# Fitting an antibody to a bacterial HEPN domain-containing protein

Target sequence: MDKNKIALSSLALDLKRVALGYFRGSNSMAERFFEEALRRKKEIDSRKVKPYIRNLLSNFEKIMFDHDQKKQAEDALMYSTLFQNASLAKK

Starting antibody Fv: VH: QVQLVQSGAEVKKPGASVKVSCKAFGYTSDVSTIHWVRQAPGQGLEWVGWILLLTGTTRYAQKFQGRVTMTRDTSISTAYMELSRLRSDDTAVYYCARALGVLDPYILAYWGQGTMVTVSS VL: DIQMTQSPSSVSASVGDRVTIACQASQSISNNLNWYQQRPGKAPQLLIYKANTLHSGVPSRFSGSGSGTDFTLTINSLQPEDFATYYCQQGYSGSTTFGGGTKLEIK

Folding the sequences together gives this model.
Amino acid sequence: MDKNKIALSSLALDLKRVALGYFRGSNSMAERFFEEALRRKKEIDSRKVKPYIRNLLSNFEKIMFDHDQKKQAEDALMYSTLFQNASLAKK
Amino acid sequence: QVQLVQSGAEVKKPGASVKVSCKAFGYTSDVSTIHWVRQAPGQGLEWVGWILLLTGTTRYAQKFQGRVTMTRDTSISTAYMELSRLRSDDTAVYYCARALGVLDPYILAYWGQGTMVTVSS
Amino acid sequence: DIQMTQSPSSVSASVGDRVTIACQASQSISNNLNWYQQRPGKAPQLLIYKANTLHSGVPSRFSGSGSGTDFTLTINSLQPEDFATYYCQQGYSGSTTFGGGTKLEIK
């Protein structure tokens, strides 16, 4: 398994857990997993991913600056799905 | 608890630069957003900008664009603010503040003690 | 960008009084309004965030209300330690801005 694909899968799970934290009313859970997602991003070699994935990696951080928790949760789920798909994609 | 300790007071001449440090102690995350806020004598609070410690990403208030640089050293949980081309009206107490959480980056929950920067000829 | 206007700029009051401080945003910021207390010679301290949520350790005599553009901070039964300057701050969009402050003085 490619190290980048493992990291993308882990990132997808982290972001799913961010959304789950918000849905459960646990801001601490959402915060913990967003911190983890930021750390996972640093493990990914951006030179070895497609430009589309590179853009996703640069953009998902913007979730932290959205003050609307419902939108934060919805965006976290969207990025989770996109990163999961990227982790499973063949060439 | 989170504790922010800032570097000591500075006296500078106009045209010089100053670099203030802010070290986080206690239970803290290296993904913290650190803000810098200044207060001139007898005046209100003025936001300068923020830095995300983990990535080094920054945002500066438009007034300070081109004169301020915020950096960090994640190995020692320290943020820095450097202000260049100092003028007498840059005389202020400079505070660092840590956001409540990574998903609440503008809620300034923890404050340093402040660093007085005096710019005089 | 988003301008925050506080009123009044100062207020004199006695211990036991109820004080109301207003803050107005130049555009809607939903509930993204925070309040800070600054005692003389001290760093600011967070009182209330997201318009009406008390920060840990803040006495219940402090309360916040409002949404959109108009916000208030209320101090019920003023205590000697409440004589300070109060700032509102928006955290809505991109950057943050503070109000001009309201100085609360003992009458």

The site is mostly helical. Heavy CDR-H1 meets target E35, L38 and R39, CDR-H2 reaches L38, K42, M64 and F65, and CDR-H3 covers a patch including Y22, E31, F34 and M64. The light chain touches target H67, in a loop.

Antibody residues are marked heavy or light and numbered sequentially along each chain; all others belong to the target. Structures and binding effects alike are computed, not measured, and may be mistaken. Each mutant is made from and compared with the working design, the best so far.

## CDR-H3 and the neighbouring light loop

Problem: Heavy Y106 only grazes target F65. In which direction does Y106R move binding, if at all?

Solution: Sharply upward, in the prediction, and this mutant becomes the working design. Arginine lies against F65 and hydrogen-bonds to its backbone. The gain may come from these contacts, from shedding a poorly placed ring, or both.

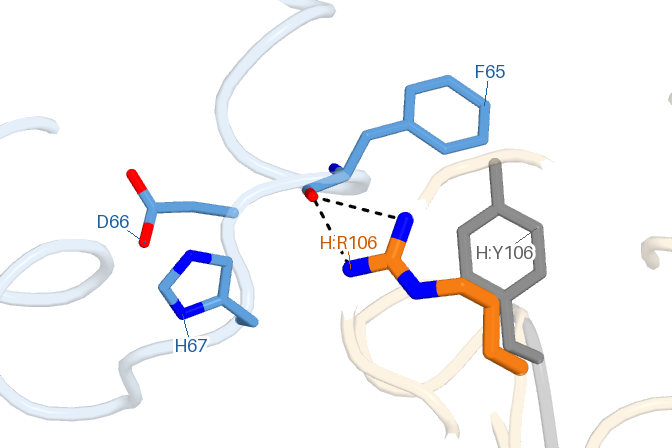
Heavy Y106R beside target F65, D66 and H67, with the old side chain gray, the new one orange and target residues blue. Only one of the repeated predictions is pictured each time, with dashes for its possible hydrogen bonds; the description keeps to bonds found in a majority of the models.

Problem: Heavy G101 skims target E31, and light Y92 rests against H67. Should heavy G101R with light Y92V be a priority to make?

Solution: Not particularly; predicted binding is about unchanged, and neither replacement is kept. Arginine leans on E31, while valine retains contact with H67 and bonds to it through its own backbone, so a ring may be dispensable here.

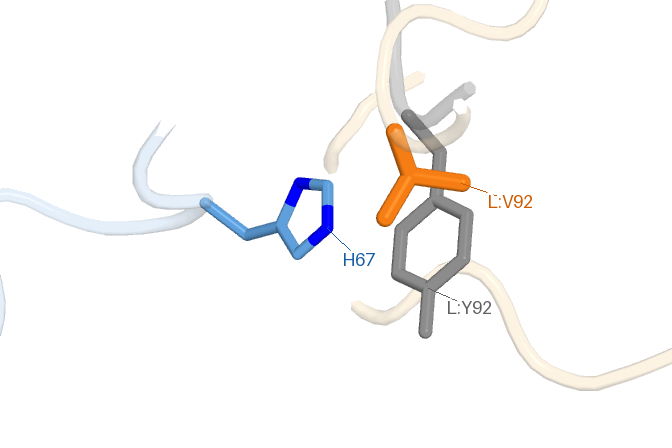
Light Y92V beside target H67.

Problem: Heavy G101N, heavy R106S and light Y92H replace residues touching target E31, F65 and H67, respectively. Is the mutant weaker or stronger?

Solution: Neither, as modelled, so the working design stands. Asparagine hydrogen-bonds to E31 and histidine stays against H67, but serine loses F65 and heavy V102 leaves M64. Gains may offset losses, or arginine itself may be inessential.

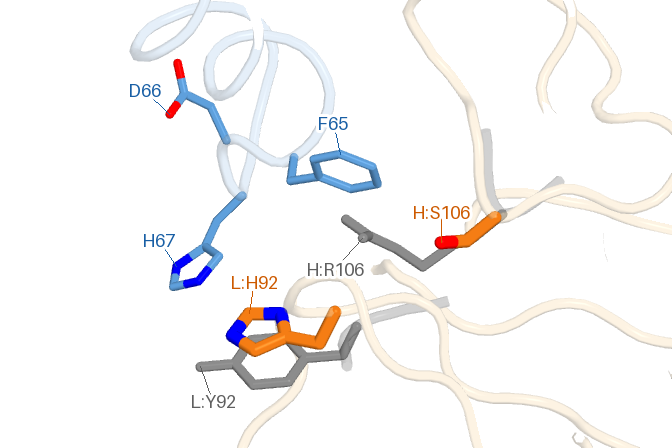
Heavy R106S and light Y92H with target F65, D66 and H67.

Problem: Heavy Y27 hydrogen-bonds to target E35, heavy L103 nestles among Y22, A30, F34 and M64, and heavy D104 sits near the similarly charged E31. Do Y27I, L103R and D104H together strengthen or weaken the complex?

Solution: They greatly weaken the predicted complex and are dropped. Isoleucine and histidine find no steady partner. Arginine bonds to target N27 and Q69 but abandons F34 and M64; losing that hydrophobic contact is one plausible cause.

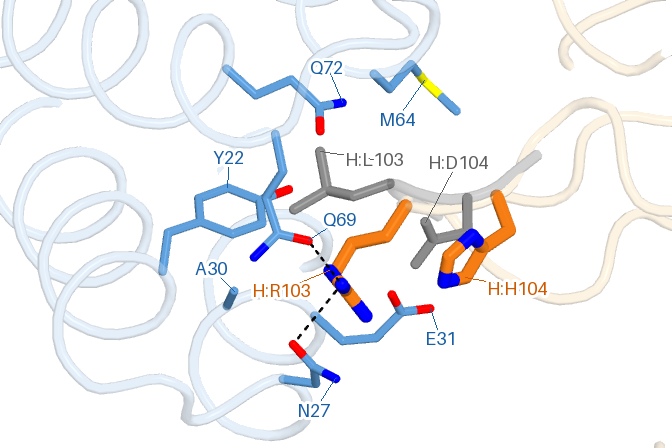
Heavy L103R and D104H with target Y22, N27, E31, M64 and Q69.

## Around CDR-H1 and the light chain

Problem: Heavy V31 touches target E35 and L38, light K50 has no steady contact, and light G91 brushes H67. Is heavy V31W with light K50L and G91Y bad news for binding?

Solution: Yes, predicted binding falls steeply, and none is kept. Tryptophan retains only E35, neither light replacement engages the target, and heavy V102 loses M64. The added bulk may fit poorly, though no single replacement can be blamed.

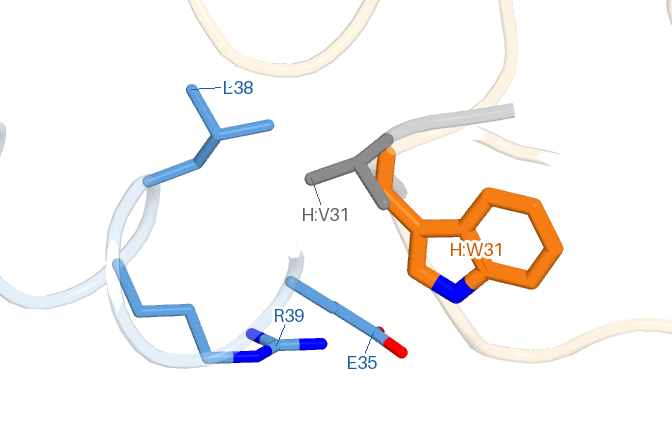
Heavy V31W beside target E35, L38 and R39.

Problem: Neither heavy S32 nor light N31 touches the target steadily. Which way does binding move with heavy S32A and light N31S?

Solution: Upward, by prediction, and both join the working design. Neither new residue makes steady contact. Heavy T28 now meets target E35, and heavy V31 trades L38 for R39. The loop may have shifted, but the contacts offer no clear explanation.

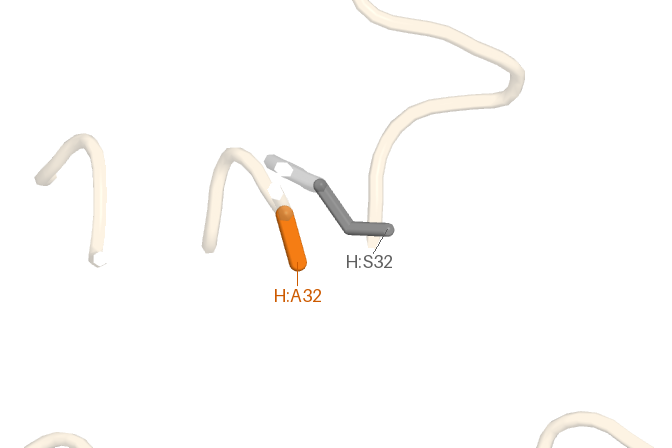
Heavy S32A, with no target residue close enough to draw.

Problem: Heavy D104 lies near target E31, heavy R106 bonds to the backbone of F65 and D66, and light N32 to that of H67. Should heavy D104P and R106P with light N32L be prioritized?

Solution: No, set them aside; computed binding drops heavily. Heavy P104 reaches target M64, but the three backbone bonds disappear and contacts shift elsewhere. Those losses, or two prolines stiffening the loop, may outweigh any relief from charge repulsion.

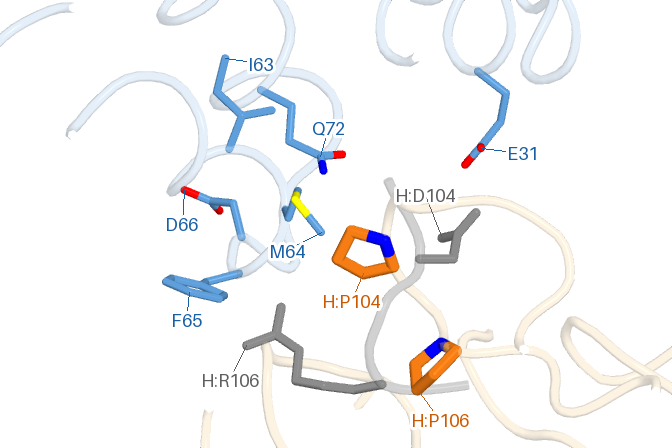
Heavy D104P and R106P with target E31, M64, F65 and D66.

Problem: Heavy T28 sits against target E35. Weaker or stronger: the binder with T28I?

Solution: Weaker in the model, so threonine stays. Isoleucine makes no lasting contact, and heavy V31 moves from R39 back to L38. A small polar side chain probably suits the neighbouring glutamate better.

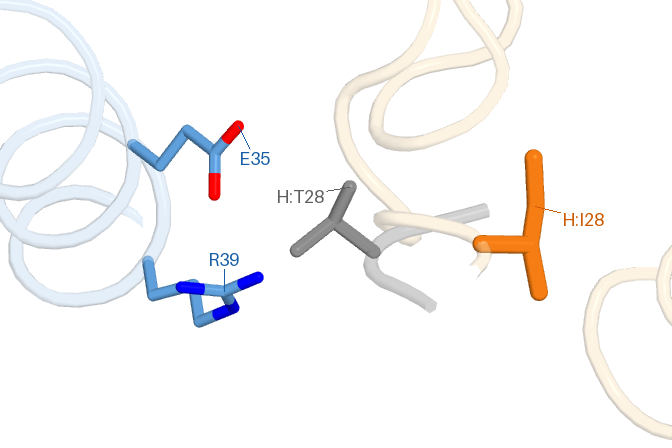
Heavy T28I with target E35 and R39.

Problem: Heavy T28 contacts target E35, and heavy D30 forms a salt bridge with R39. Do T28V and D30T strengthen or weaken the complex?

Solution: They are predicted to weaken it severely and are discarded. Valine loses E35, threonine scarcely reaches R39, and hydrogen bonds to target D66 and H67 vanish elsewhere. The missing charge pair probably contributes, although its effect is not isolated.

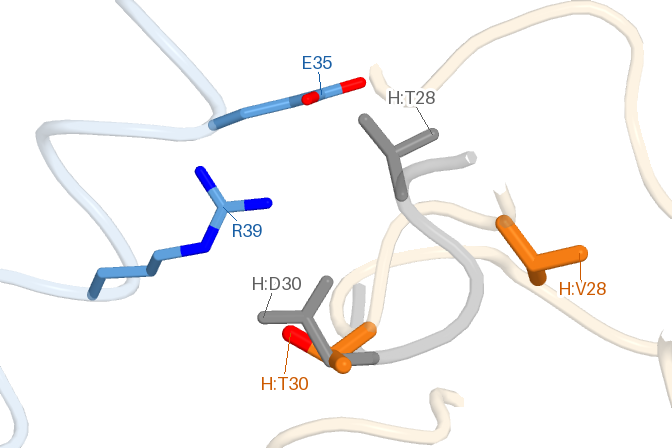
Heavy T28V and D30T with target E35 and R39.

## CDR-H2 and the loops beside it

Problem: Heavy W50 rests on target F65, heavy L54 meets L38 and K42, and heavy T55 just reaches E61. Are W50F, L54I and T55Y bad news for binding?

Solution: No, they are good news for predicted binding, and all enter the working design. Phenylalanine keeps F65, and isoleucine adds R39. Tyrosine spreads across L38, K41, K42 and E61 and hydrogen-bonds to the L38 backbone. Broader coverage probably helps, with credit belonging to the set.

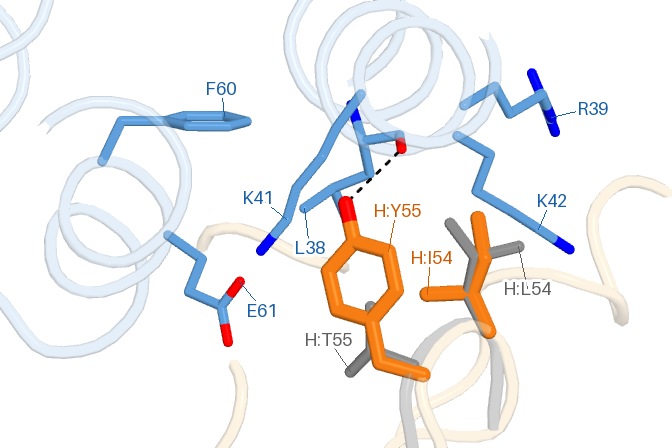
Heavy L54I and T55Y with target L38, R39, K41, K42 and E61.

Problem: Heavy I54 touches target L38, R39 and K42, while heavy R106 bonds to the F65 backbone. In which direction do I54L and R106P take binding?

Solution: Far downward, as computed, so neither is adopted. Leucine keeps the same partners, whereas proline loses F65. Proline is the likelier culprit, perhaps because it constrains the loop: the mutant carrying serine there also lost F65 yet held level.

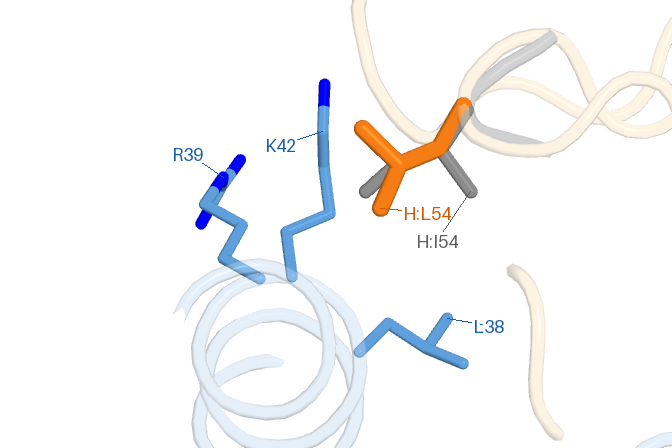
Heavy I54L beside target L38, R39 and K42.

Problem: Heavy T57 and G101 make glancing contact with target E61 and E31, respectively. Does T57N with G101R deserve priority?

Solution: There is no particular reason; expected binding is similar, and the working design stays. Asparagine bonds to E61, arginine lies against E31, and heavy D104 no longer crowds that glutamate. These apparent gains leave the flat result unexplained.

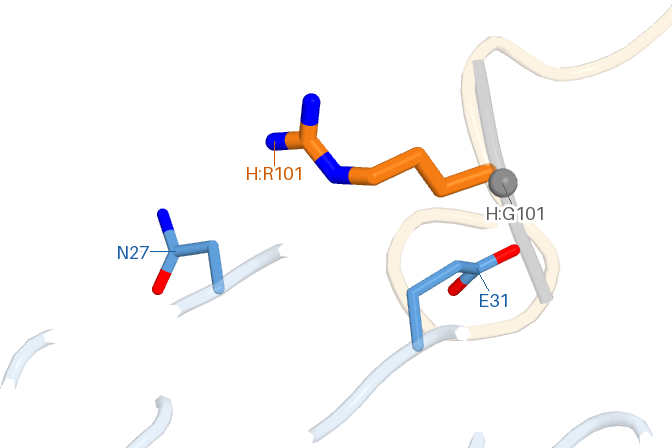
Heavy G101R with target N27 and E31.

Problem: Heavy Y55 covers target L38, K41, K42 and E61, heavy G101 grazes E31, and heavy P105 rests on M64 and F65. Is the binder weaker or stronger with Y55K, G101V and P105R?

Solution: Much weaker, by prediction, and the mutant is dropped. It has no reliably modelled placement, so its contacts are unknown. Putting positive charges beside target lysines and a hydrophobic patch could be responsible.

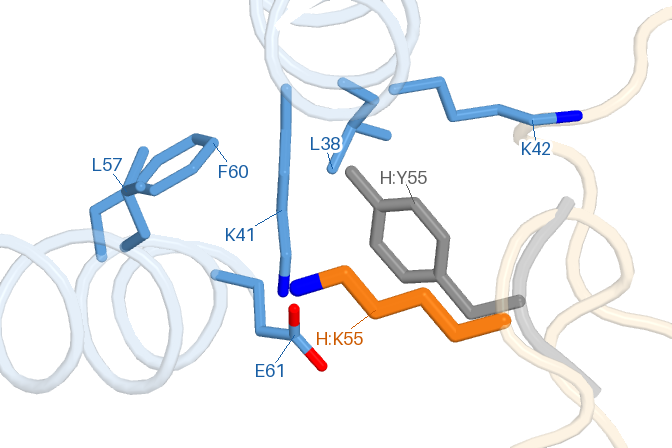
Heavy Y55K, overlaid on the working design's pose, with target L38, K41, K42 and E61.

## The target surface around E31, F34 and E35

Problem: Heavy L103 fits among target Y22, A30, F34 and Q72. Does L103Q strengthen or weaken the complex?

Solution: It weakens the modelled complex, so leucine remains. Glutamine bonds to the backbone of target N27 but loses F34 and Q72. As with arginine here, polar bonding seems a poor substitute for hydrophobic fit.

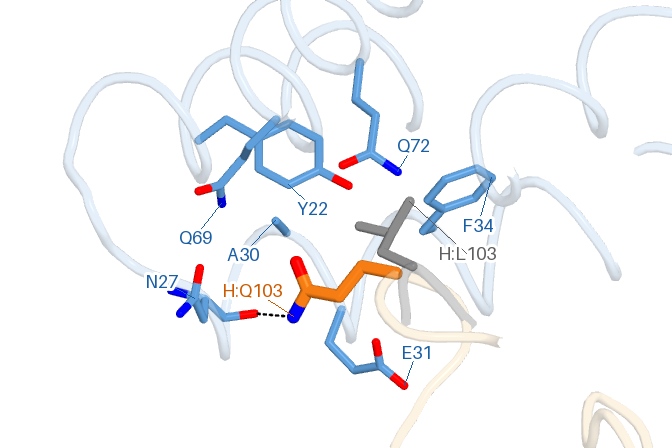
Heavy L103Q with target Y22, N27, A30, F34 and Q72.

Problem: Heavy I54 and Y55 both touch target L38 and K42, while heavy V102 contacts E31, F34, E35 and L38. Would I54F, Y55F and V102M be bad news?

Solution: Yes, predicted binding is far poorer, and none is retained. Heavy F54 keeps its partners, but heavy F55, lacking a hydroxyl, loses the L38 backbone bond and also leaves K42. Methionine exchanges E35 for M64. The lost bond and extra bulk may both matter.

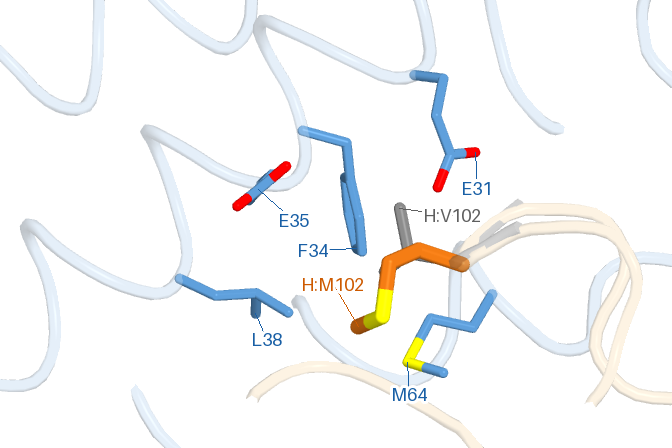
Heavy V102M with target E31, F34, E35, L38 and M64.

Problem: Heavy V31 touches target E35, L38 and R39, and light Y92 lies against H67 and hydrogen-bonds to it. Which way does binding go with heavy V31Y and light Y92N?

Solution: Downward in the prediction, leaving the working design unchanged. Tyrosine keeps valine's partners, but the salt bridge from heavy D30 to R39 breaks, and asparagine hardly reaches H67. Crowding in CDR-H1, the looser hold on H67, or both could explain this.

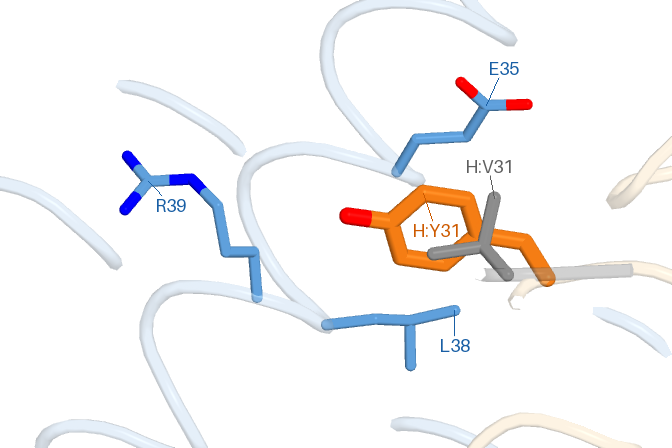
Heavy V31Y beside target E35, L38 and R39.

## The whole interface

The best design carries heavy S32A, W50F, L54I, T55Y and Y106R with light N31S. It is predicted to bind far better than the start, through a confidently modelled interface.

Final sequences: VH: QVQLVQSGAEVKKPGASVKVSCKAFGYTSDVATIHWVRQAPGQGLEWVGFILLIYGTTRYAQKFQGRVTMTRDTSISTAYMELSRLRSDDTAVYYCARALGVLDPRILAYWGQGTMVTVSS VL: DIQMTQSPSSVSASVGDRVTIACQASQSISSNLNWYQQRPGKAPQLLIYKANTLHSGVPSRFSGSGSGTDFTLTINSLQPEDFATYYCQQGYSGSTTFGGGTKLEIK

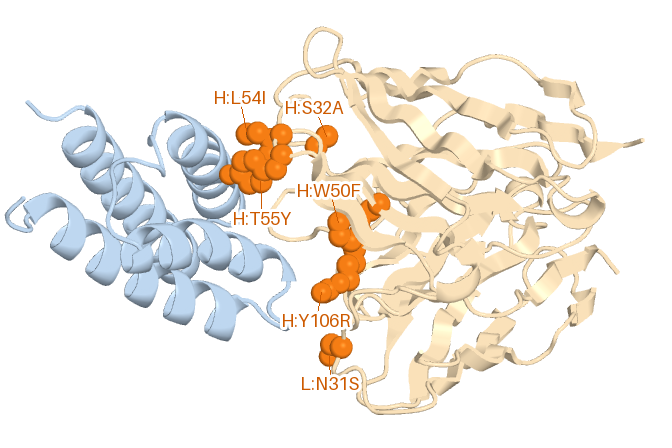
The final complex, with the target pale blue, the binder pale orange and side chains that differ from the start as orange spheres.

The predictions favor a hydrophobic centre: heavy V102 and L103 against target F34, and heavy F50, L52 and P105 over M64 and F65. Around it, they favor small polar heavy T28 by E35, acidic heavy D30 opposite R39, compact heavy V31, and heavy I54 and Y55 along L38 and K42, the tyrosine supplying both a ring and a hydrogen bond. Heavy R106 and light N32 offer polar groups to the target backbone at F65 and H67, while light Y92 covers H67.

They disfavor polar or charged residues at heavy 103 and hydrophobic replacements at heavy 28. On evidence from combined replacements only, they also disfavor large rings at heavy 31, proline at heavy 106, and positive charges at heavy 55 and 105.